Designing a minibinder against a DUF2141 domain-containing protein

The surface covered by this binder consisted mostly of loops, in which aromatic and aliphatic side chains lay among lysine, arginine and exposed backbone groups. It belonged to a DUF2141 domain-containing protein from Pseudomonadota, and the sequence used may represent a single domain. All structures and binding effects described here were predicted by computation, and none was measured.

Target sequence: MIRPALLSLALAAVALPGAARAQDPLDGSCAAGSGPKLYVNVTGLKDRSGRLKLELYPGNEEDFLKDDRTIKAEGKQMRRVWAPTPAAGAVSLCIRAPSAGQWALLFTHDRDGKNKFNFWQDGAGFPSNARLGRSRPKVRQALVNVPASGGQITVRAQYLKGLGGFAPLD

Starting binder, 85 residues: MTLKELLNSDLFSPYMKEFLLFQILFLKDEEKKAKESGKKINSEFHQEIHDEMYDHGSFFVPGDEEDKKEFEELMKEIKKILKSL

A model of the two together, with the target as the first chain:
Amino acid sequence: MIRPALLSLALAAVALPGAARAQDPLDGSCAAGSGPKLYVNVTGLKDRSGRLKLELYPGNEEDFLKDDRTIKAEGKQMRRVWAPTPAAGAVSLCIRAPSAGQWALLFTHDRDGKNKFNFWQDGAGFPSNARLGRSRPKVRQALVNVPASGGQITVRAQYLKGLGGFAPLD
Amino acid sequence: MTLKELLNSDLFSPYMKEFLLFQILFLKDEEKKAKESGKKINSEFHQEIHDEMYDHGSFFVPGDEEDKKEFEELMKEIKKILKSL
């Protein structure tokens, strides 16, 4: 008496290990990644609307405020982080620099959340805390030294204040 | 064409027209200051005004390619108008 063998061929899918998700090379989040942390205390916000942004550029005039796609295409390093504006209390942001050294930092207050700078509404700030006025900022206004152990700075938000341009509200 | 006519036209986006409005107000204030101080309002004056408008917008205009292109076109029109004064 012959018994047919039950062949349930489970397709043995080759279980590949889950591929590590590619990280955005611009991602400056302190929650993951490597590189020294820079803490940025922000003072003088006009209101608590929208989002806050930090950007680190290479610490030289040629690369400061350069388009992020161009920086990436040239094999240079830039970092960006977004955070919701806290409803109340002290404002402290964190961004990872690619490495210790001198970087150029820009703070932005994106008050309408559209990720498009609106000079009527939005704020900006730099480590120097020098009044921006109407001028395009120079790299020396934005320079920050990021120690290997990490660092902390304070940036005072500036907004359009009449025809004289950007200044702290107080 | 005047800056006011440019502002009221449909040639540029609402965002660029907000920038243009600010620059019209800036020009009017600088002309007032020039008149009060006896400074000539001539082609050099308008060139300096144009350069300040461009410097302001070069930081504050959004960074995407379409906005940069529109900004450059707007500044070309502003330059033409200022030269015609």

The binder met the target mainly through helices 2 and 3. Each design was made from the current lead, initially the starting binder, and compared with it.

1. Q23W replaced a glutamine on binder helix 2 that hydrogen-bonded to target R134. The substitution was predicted to be neutral and was not kept. The tryptophan found no steady contact, and binder H56 lost its hydrogen bond to R134, but binder E52 gained a salt bridge to that arginine, perhaps offsetting the losses.

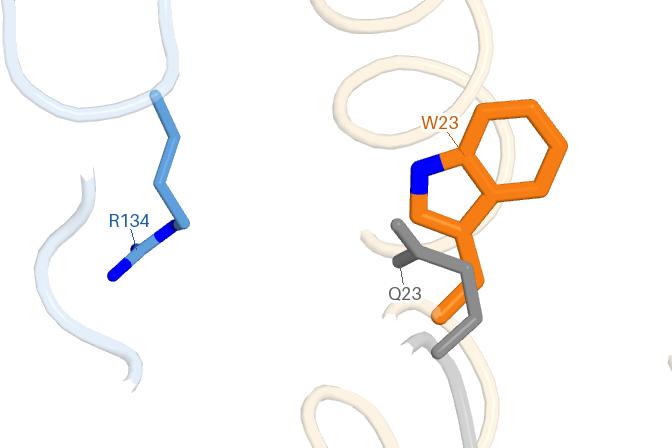
Q23W beside target R134, with the old side chain in gray, the new one in orange and the target in blue. Each close-up shows one of several predicted models, with close polar atoms joined by dashes; the text counts only contacts that most of the models share.

2. S58L altered a serine on binder helix 3 whose backbone hydrogen-bonded to target R136. Computed binding went down sharply, and the current lead stood. The variant could not be placed reliably on the target. Since leucine retains the same backbone groups, its bulk may have been the difficulty.

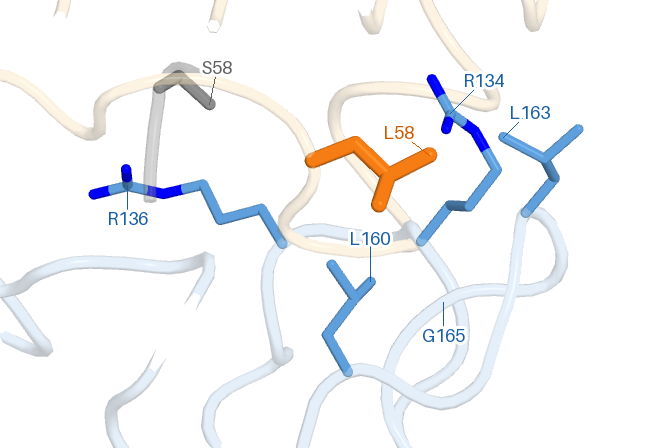
S58L laid onto the earlier pose, with target R134, R136, L160, L163 and G165.

3. D55W removed a helix 3 aspartate that hydrogen-bonded to the backbone of target R136. The predicted effect was negative, so the aspartate stayed. Tryptophan rested against R136 without that bond, and binder H56 lost contact with target R134. Packing was apparently a poor replacement for a well-placed carboxylate.

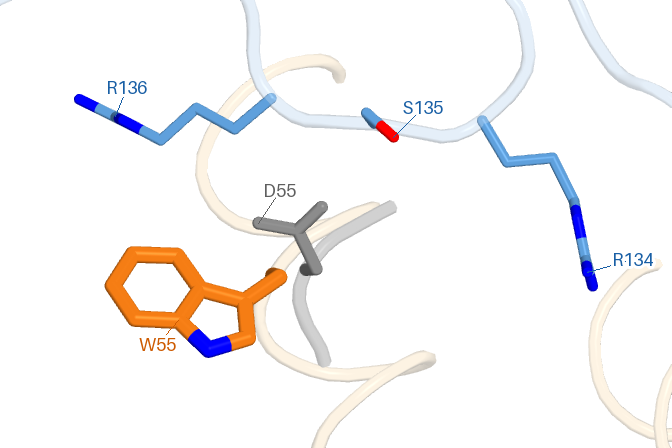
D55W with target R134, S135 and R136.

4. F22D+F59V changed two binder phenylalanines. F22, on helix 2, touched target F119, W120, L160 and L163, while F59, on helix 3, touched target L65, L106, F126, L132, R136 and P137. The design was expected to be a weaker binder and was set aside. Of those partners, D22 kept only W120, adding a salt bridge to target R134, and V59 kept only R136 and P137. Lost hydrophobic packing probably outweighed the new charge pair, although the cost could not be divided between the substitutions.

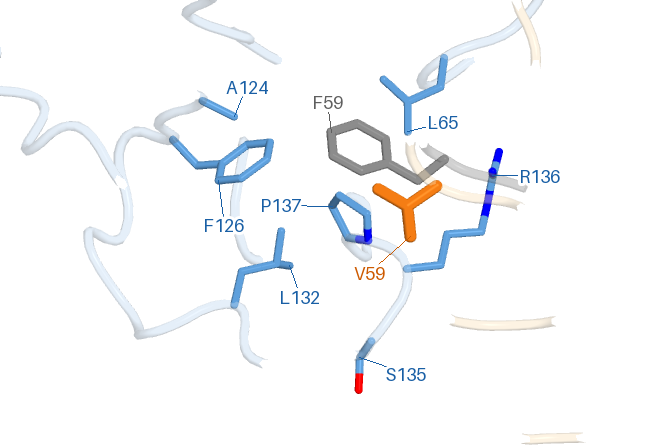
F59V among target residues including L65, F126, L132, R136 and P137.

5. D55L+F60R replaced the aspartate bonded to the backbone of target R136 and a helix 3 phenylalanine lying against target F117, F119, L132 and F166. The pair was predicted to be highly deleterious and was dropped. No dependable model of the complex emerged. Removing a hydrogen bond, placing a charge among nonpolar groups, or both could have been responsible.

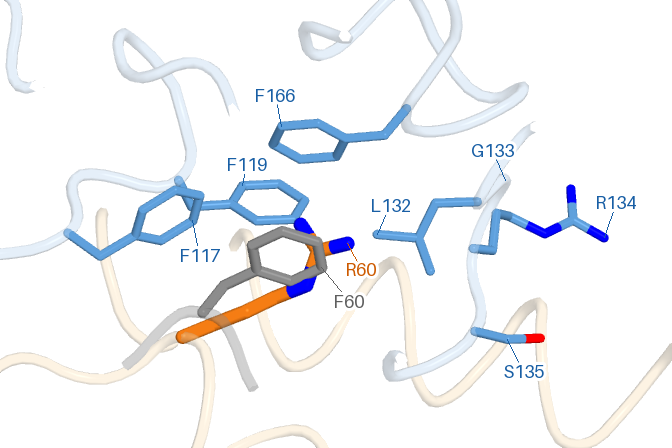
F60R with target residues including F117, F119, L132 and F166.

6. H56F exchanged a helix 3 histidine that touched and hydrogen-bonded to target R134. It was predicted to strengthen binding greatly, and this design became the current lead. F56 nestled against target F119, R134, L160 and F166, with a backbone-to-backbone hydrogen bond to R134. A nonpolar ring probably suited this largely hydrophobic site better than the polar imidazole. Binder Y15 also gained a hydrogen bond to the backbone of target F119, and binder E18 one to target W120, although binder F60 and P62 lost some packing.

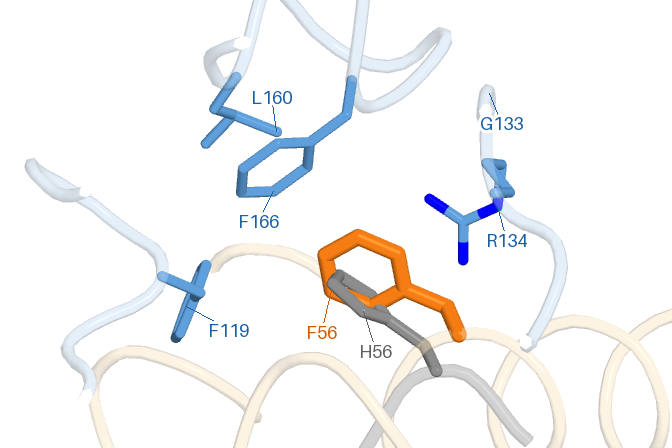
H56F with target F119, G133, R134, L160 and F166.

7. Y15H+F56I replaced that phenylalanine together with a helix 2 tyrosine, which touched target N118 and F119 and hydrogen-bonded to the backbone of target F117 and F119. The predicted effect was strongly negative, and neither substitution was kept. H15 lay against target K116 and F117 without the hydrogen bonds, while I56 lacked the contact with target L160 and the backbone bond to R134. Shorter reach at either position might explain the result.

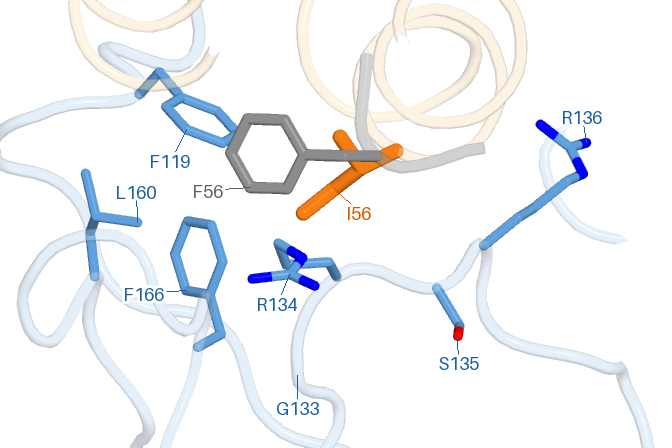
F56I with target residues including F119, R134, L160 and F166.

8. F19Y+F22Y added hydroxyl groups to two rings on binder helix 2. F19 touched target F119, and F22 touched target F119, W120, L160, G162 and L163. Computed binding went up, and both substitutions joined H56F in the current lead. The rings kept their packing partners, and Y22 added hydrogen bonds to target R134 and the backbone of G162 and L163. Satisfying polar groups beside a hydrophobic patch was a plausible source of the gain, but neither substitution was tested alone.

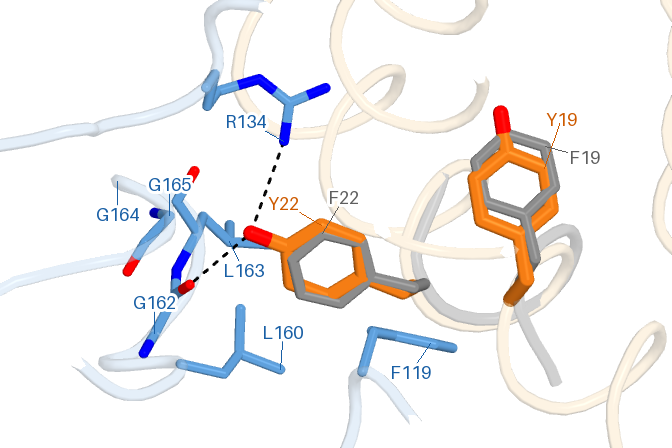
F19Y+F22Y with target residues including F119, R134, L160, G162 and L163.

9. E52Y changed a helix 3 glutamate that only grazed target R134. Computed binding stayed about level, leaving the current lead in place. The tyrosine made equally scant contact, suggesting that this position lay at the margin of the interface.

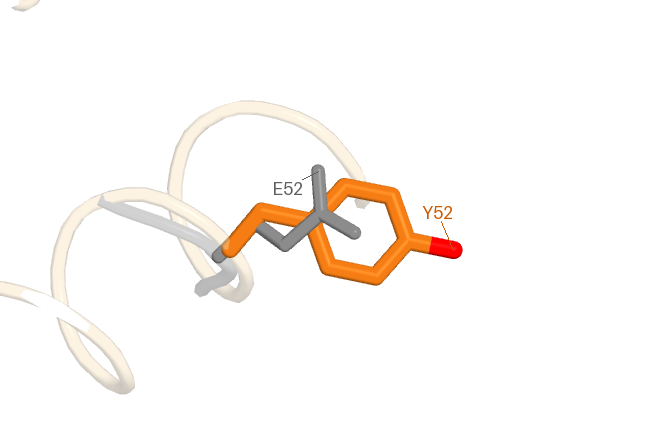
E52Y, with no target residue near enough to be drawn.

10. E18D+Y22Q shortened a helix 2 glutamate that touched and hydrogen-bonded to target W120, and replaced the tyrosine spanning target F119, W120, R134 and the loop around G162. The design was expected to be a much weaker binder and was discarded. Its position on the target was uncertain, so contacts could not explain the result. Loss of the ring's extensive packing was one possibility.

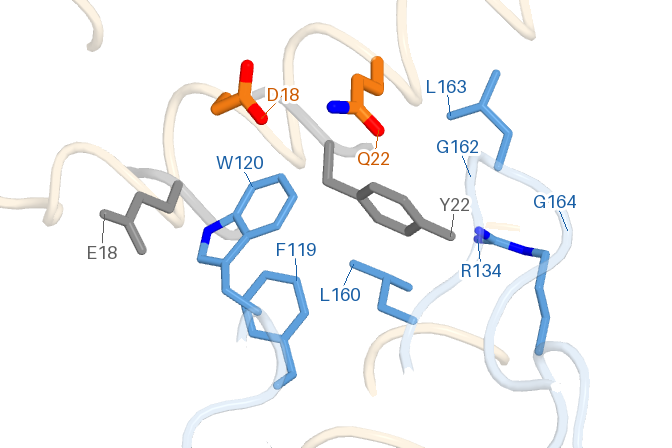
E18D+Y22Q laid onto the earlier pose, with target residues including F119, W120, R134 and L163.

11. F59Y+F60K altered neighboring rings on binder helix 3. F59 lay against target L65, F126, R136 and P137, and F60 against target L132 and F166. Together the substitutions were predicted to weaken binding severely, and both phenylalanines were retained. The binder shifted, bringing Y59 against target E62, while K60 touched target K66 and hydrogen-bonded to the backbone of target F64. The original, mostly nonpolar sites probably accommodated the hydroxyl, the charge or both poorly.

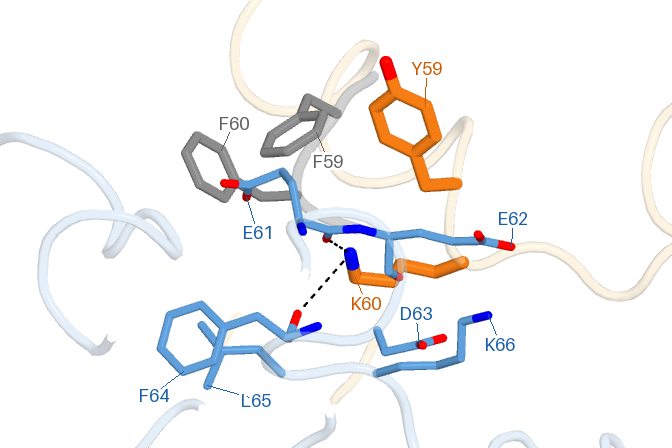
F59Y+F60K, with the old binder laid onto the new pose beside target E61 through K66.

12. E18Y+D55M replaced the glutamate bonded to target W120 and the aspartate that touched target S135 and R136 and bonded to the latter's backbone. The pair was predicted to be deleterious and was not adopted. Y18 still touched W120 and M55 touched S135, but both hydrogen bonds disappeared, as did the one between binder S58 and target R136. As with D55W, added bulk seemed not to repay lost polar contacts, though either substitution could have contributed.

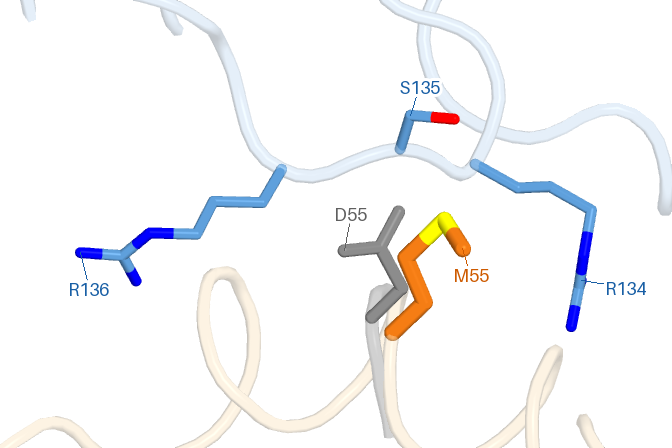
D55M with target R134, S135 and R136.

13. Y22L+F59I put aliphatic side chains in place of two binder rings, the first lying by target F119, W120 and L163, the second by target L65, F126 and P137. Computed binding went down steeply, and the current lead was unchanged. In a shifted complex, L22 lacked the tyrosine's hydrogen bonds and its contacts with target G162 and L163, and I59 no longer reached target F126. Hydrophobicity alone appeared insufficient at one or both positions.

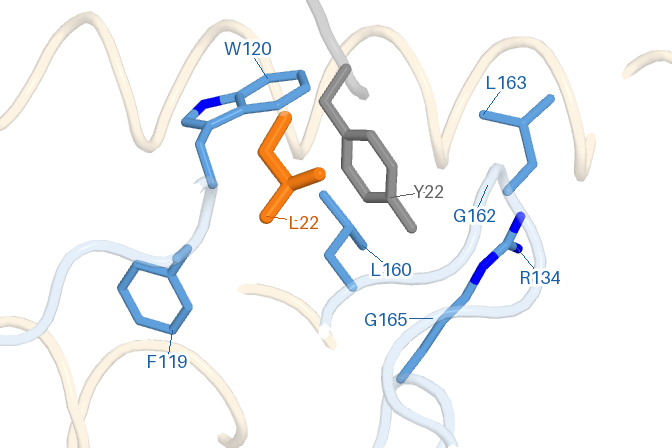
Y22L with target residues including F119, W120, R134, L160, G162 and L163.

14. Y15K removed the helix 2 tyrosine that rested on target N118 and F119 and hydrogen-bonded to the F119 backbone. It was predicted to weaken binding, so tyrosine remained. The lysine lost those contacts and lay near target K116, suggesting that charge repulsion compounded the loss of the ring.

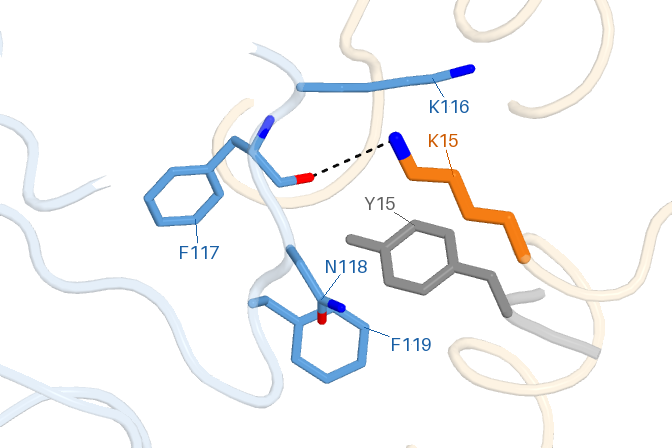
Y15K with target K116, F117, N118 and F119.

15. E18D+L25F changed two helix 2 residues, the glutamate bonded to target W120 and a leucine that just brushed target L163. The predicted effect was neutral, and the pair was not carried forward. D18 made only faint contact with target F119 and W120, and F25 remained peripheral. Unless L25F compensated, the bond to W120 was dispensable, which pointed to Y22Q as the likelier liability in design 10.

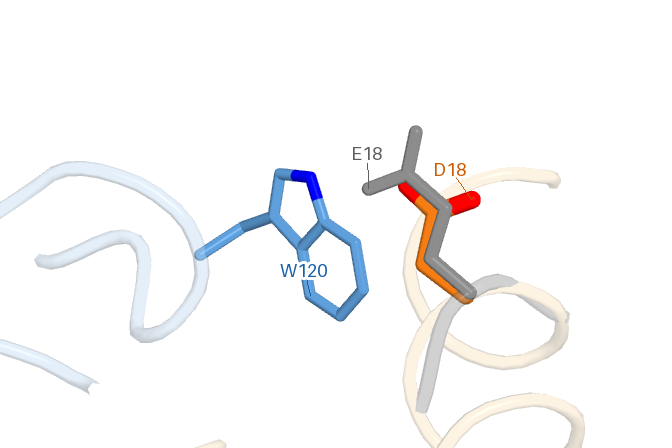
E18D beside target W120.

16. G63D added a side chain to a binder loop glycine that scarcely met target K116 and F117. The design was expected to be a weaker binder, and glycine was kept. D63 touched K116 and hydrogen-bonded to the F117 backbone, while binder E52 and F60 also gained contacts. These additions did not explain the outcome; the loop may have needed a conformation more accessible to glycine.

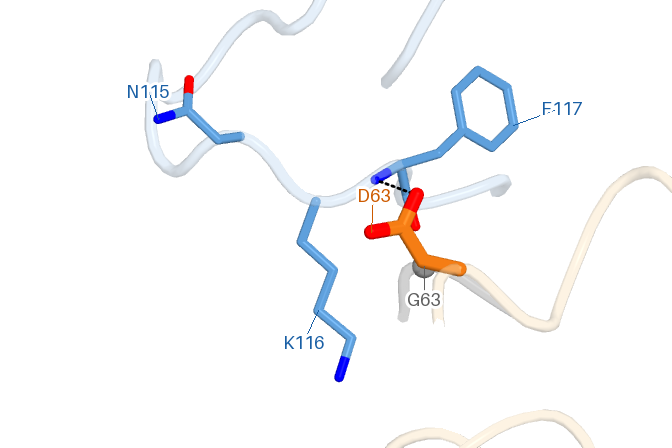
G63D with target N115, K116 and F117.

The best design overall was design 8, carrying F19Y+F22Y+H56F. It was expected to be a much stronger binder than the starting sequence, and its interface was modelled with confidence.

Final binder: MTLKELLNSDLFSPYMKEYLLYQILFLKDEEKKAKESGKKINSEFHQEIHDEMYDFGSFFVPGDEEDKKEFEELMKEIKKILKSL

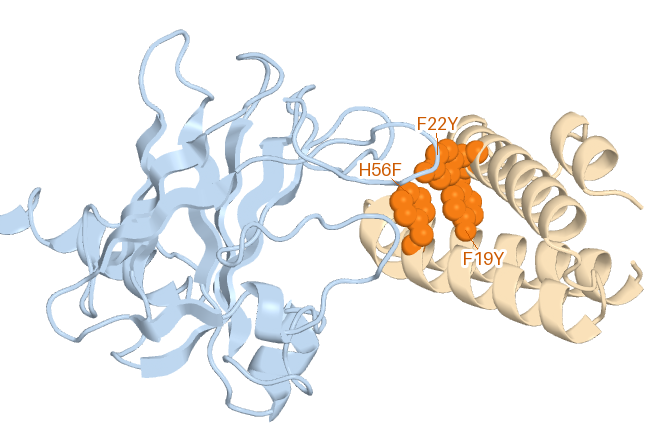
The final complex, with the target in pale blue, the binder in pale orange and the side chains of F19Y+F22Y+H56F as orange spheres.

For this target, the predictions favored an aromatic core supported by hydrogen bonds to loop backbones. The clearest preference was for phenylalanine over histidine at binder position 56, against target F119, R134, L160 and F166. Tyrosines at binder positions 19 and 22 were favored as a pair, with Y22 combining broad packing and bonds to target R134, G162 and L163. Binder F59 and F60 covered the adjoining hydrophobic surface, although they were only ever changed in double substitutions. Around this core, the predictions favored binder Y15 and D55, each bonded to the target backbone, and the small residues S58 and G63.

The predictions argued against designs that exchanged core rings for aliphatic or charged side chains, placed bulk at binder position 55 or 58, or brought a positive charge near target K116. Binder positions 23, 25 and 52 tolerated the aromatic residues tried, and position 18 appeared to tolerate aspartate, but none of these substitutions offered a predicted gain.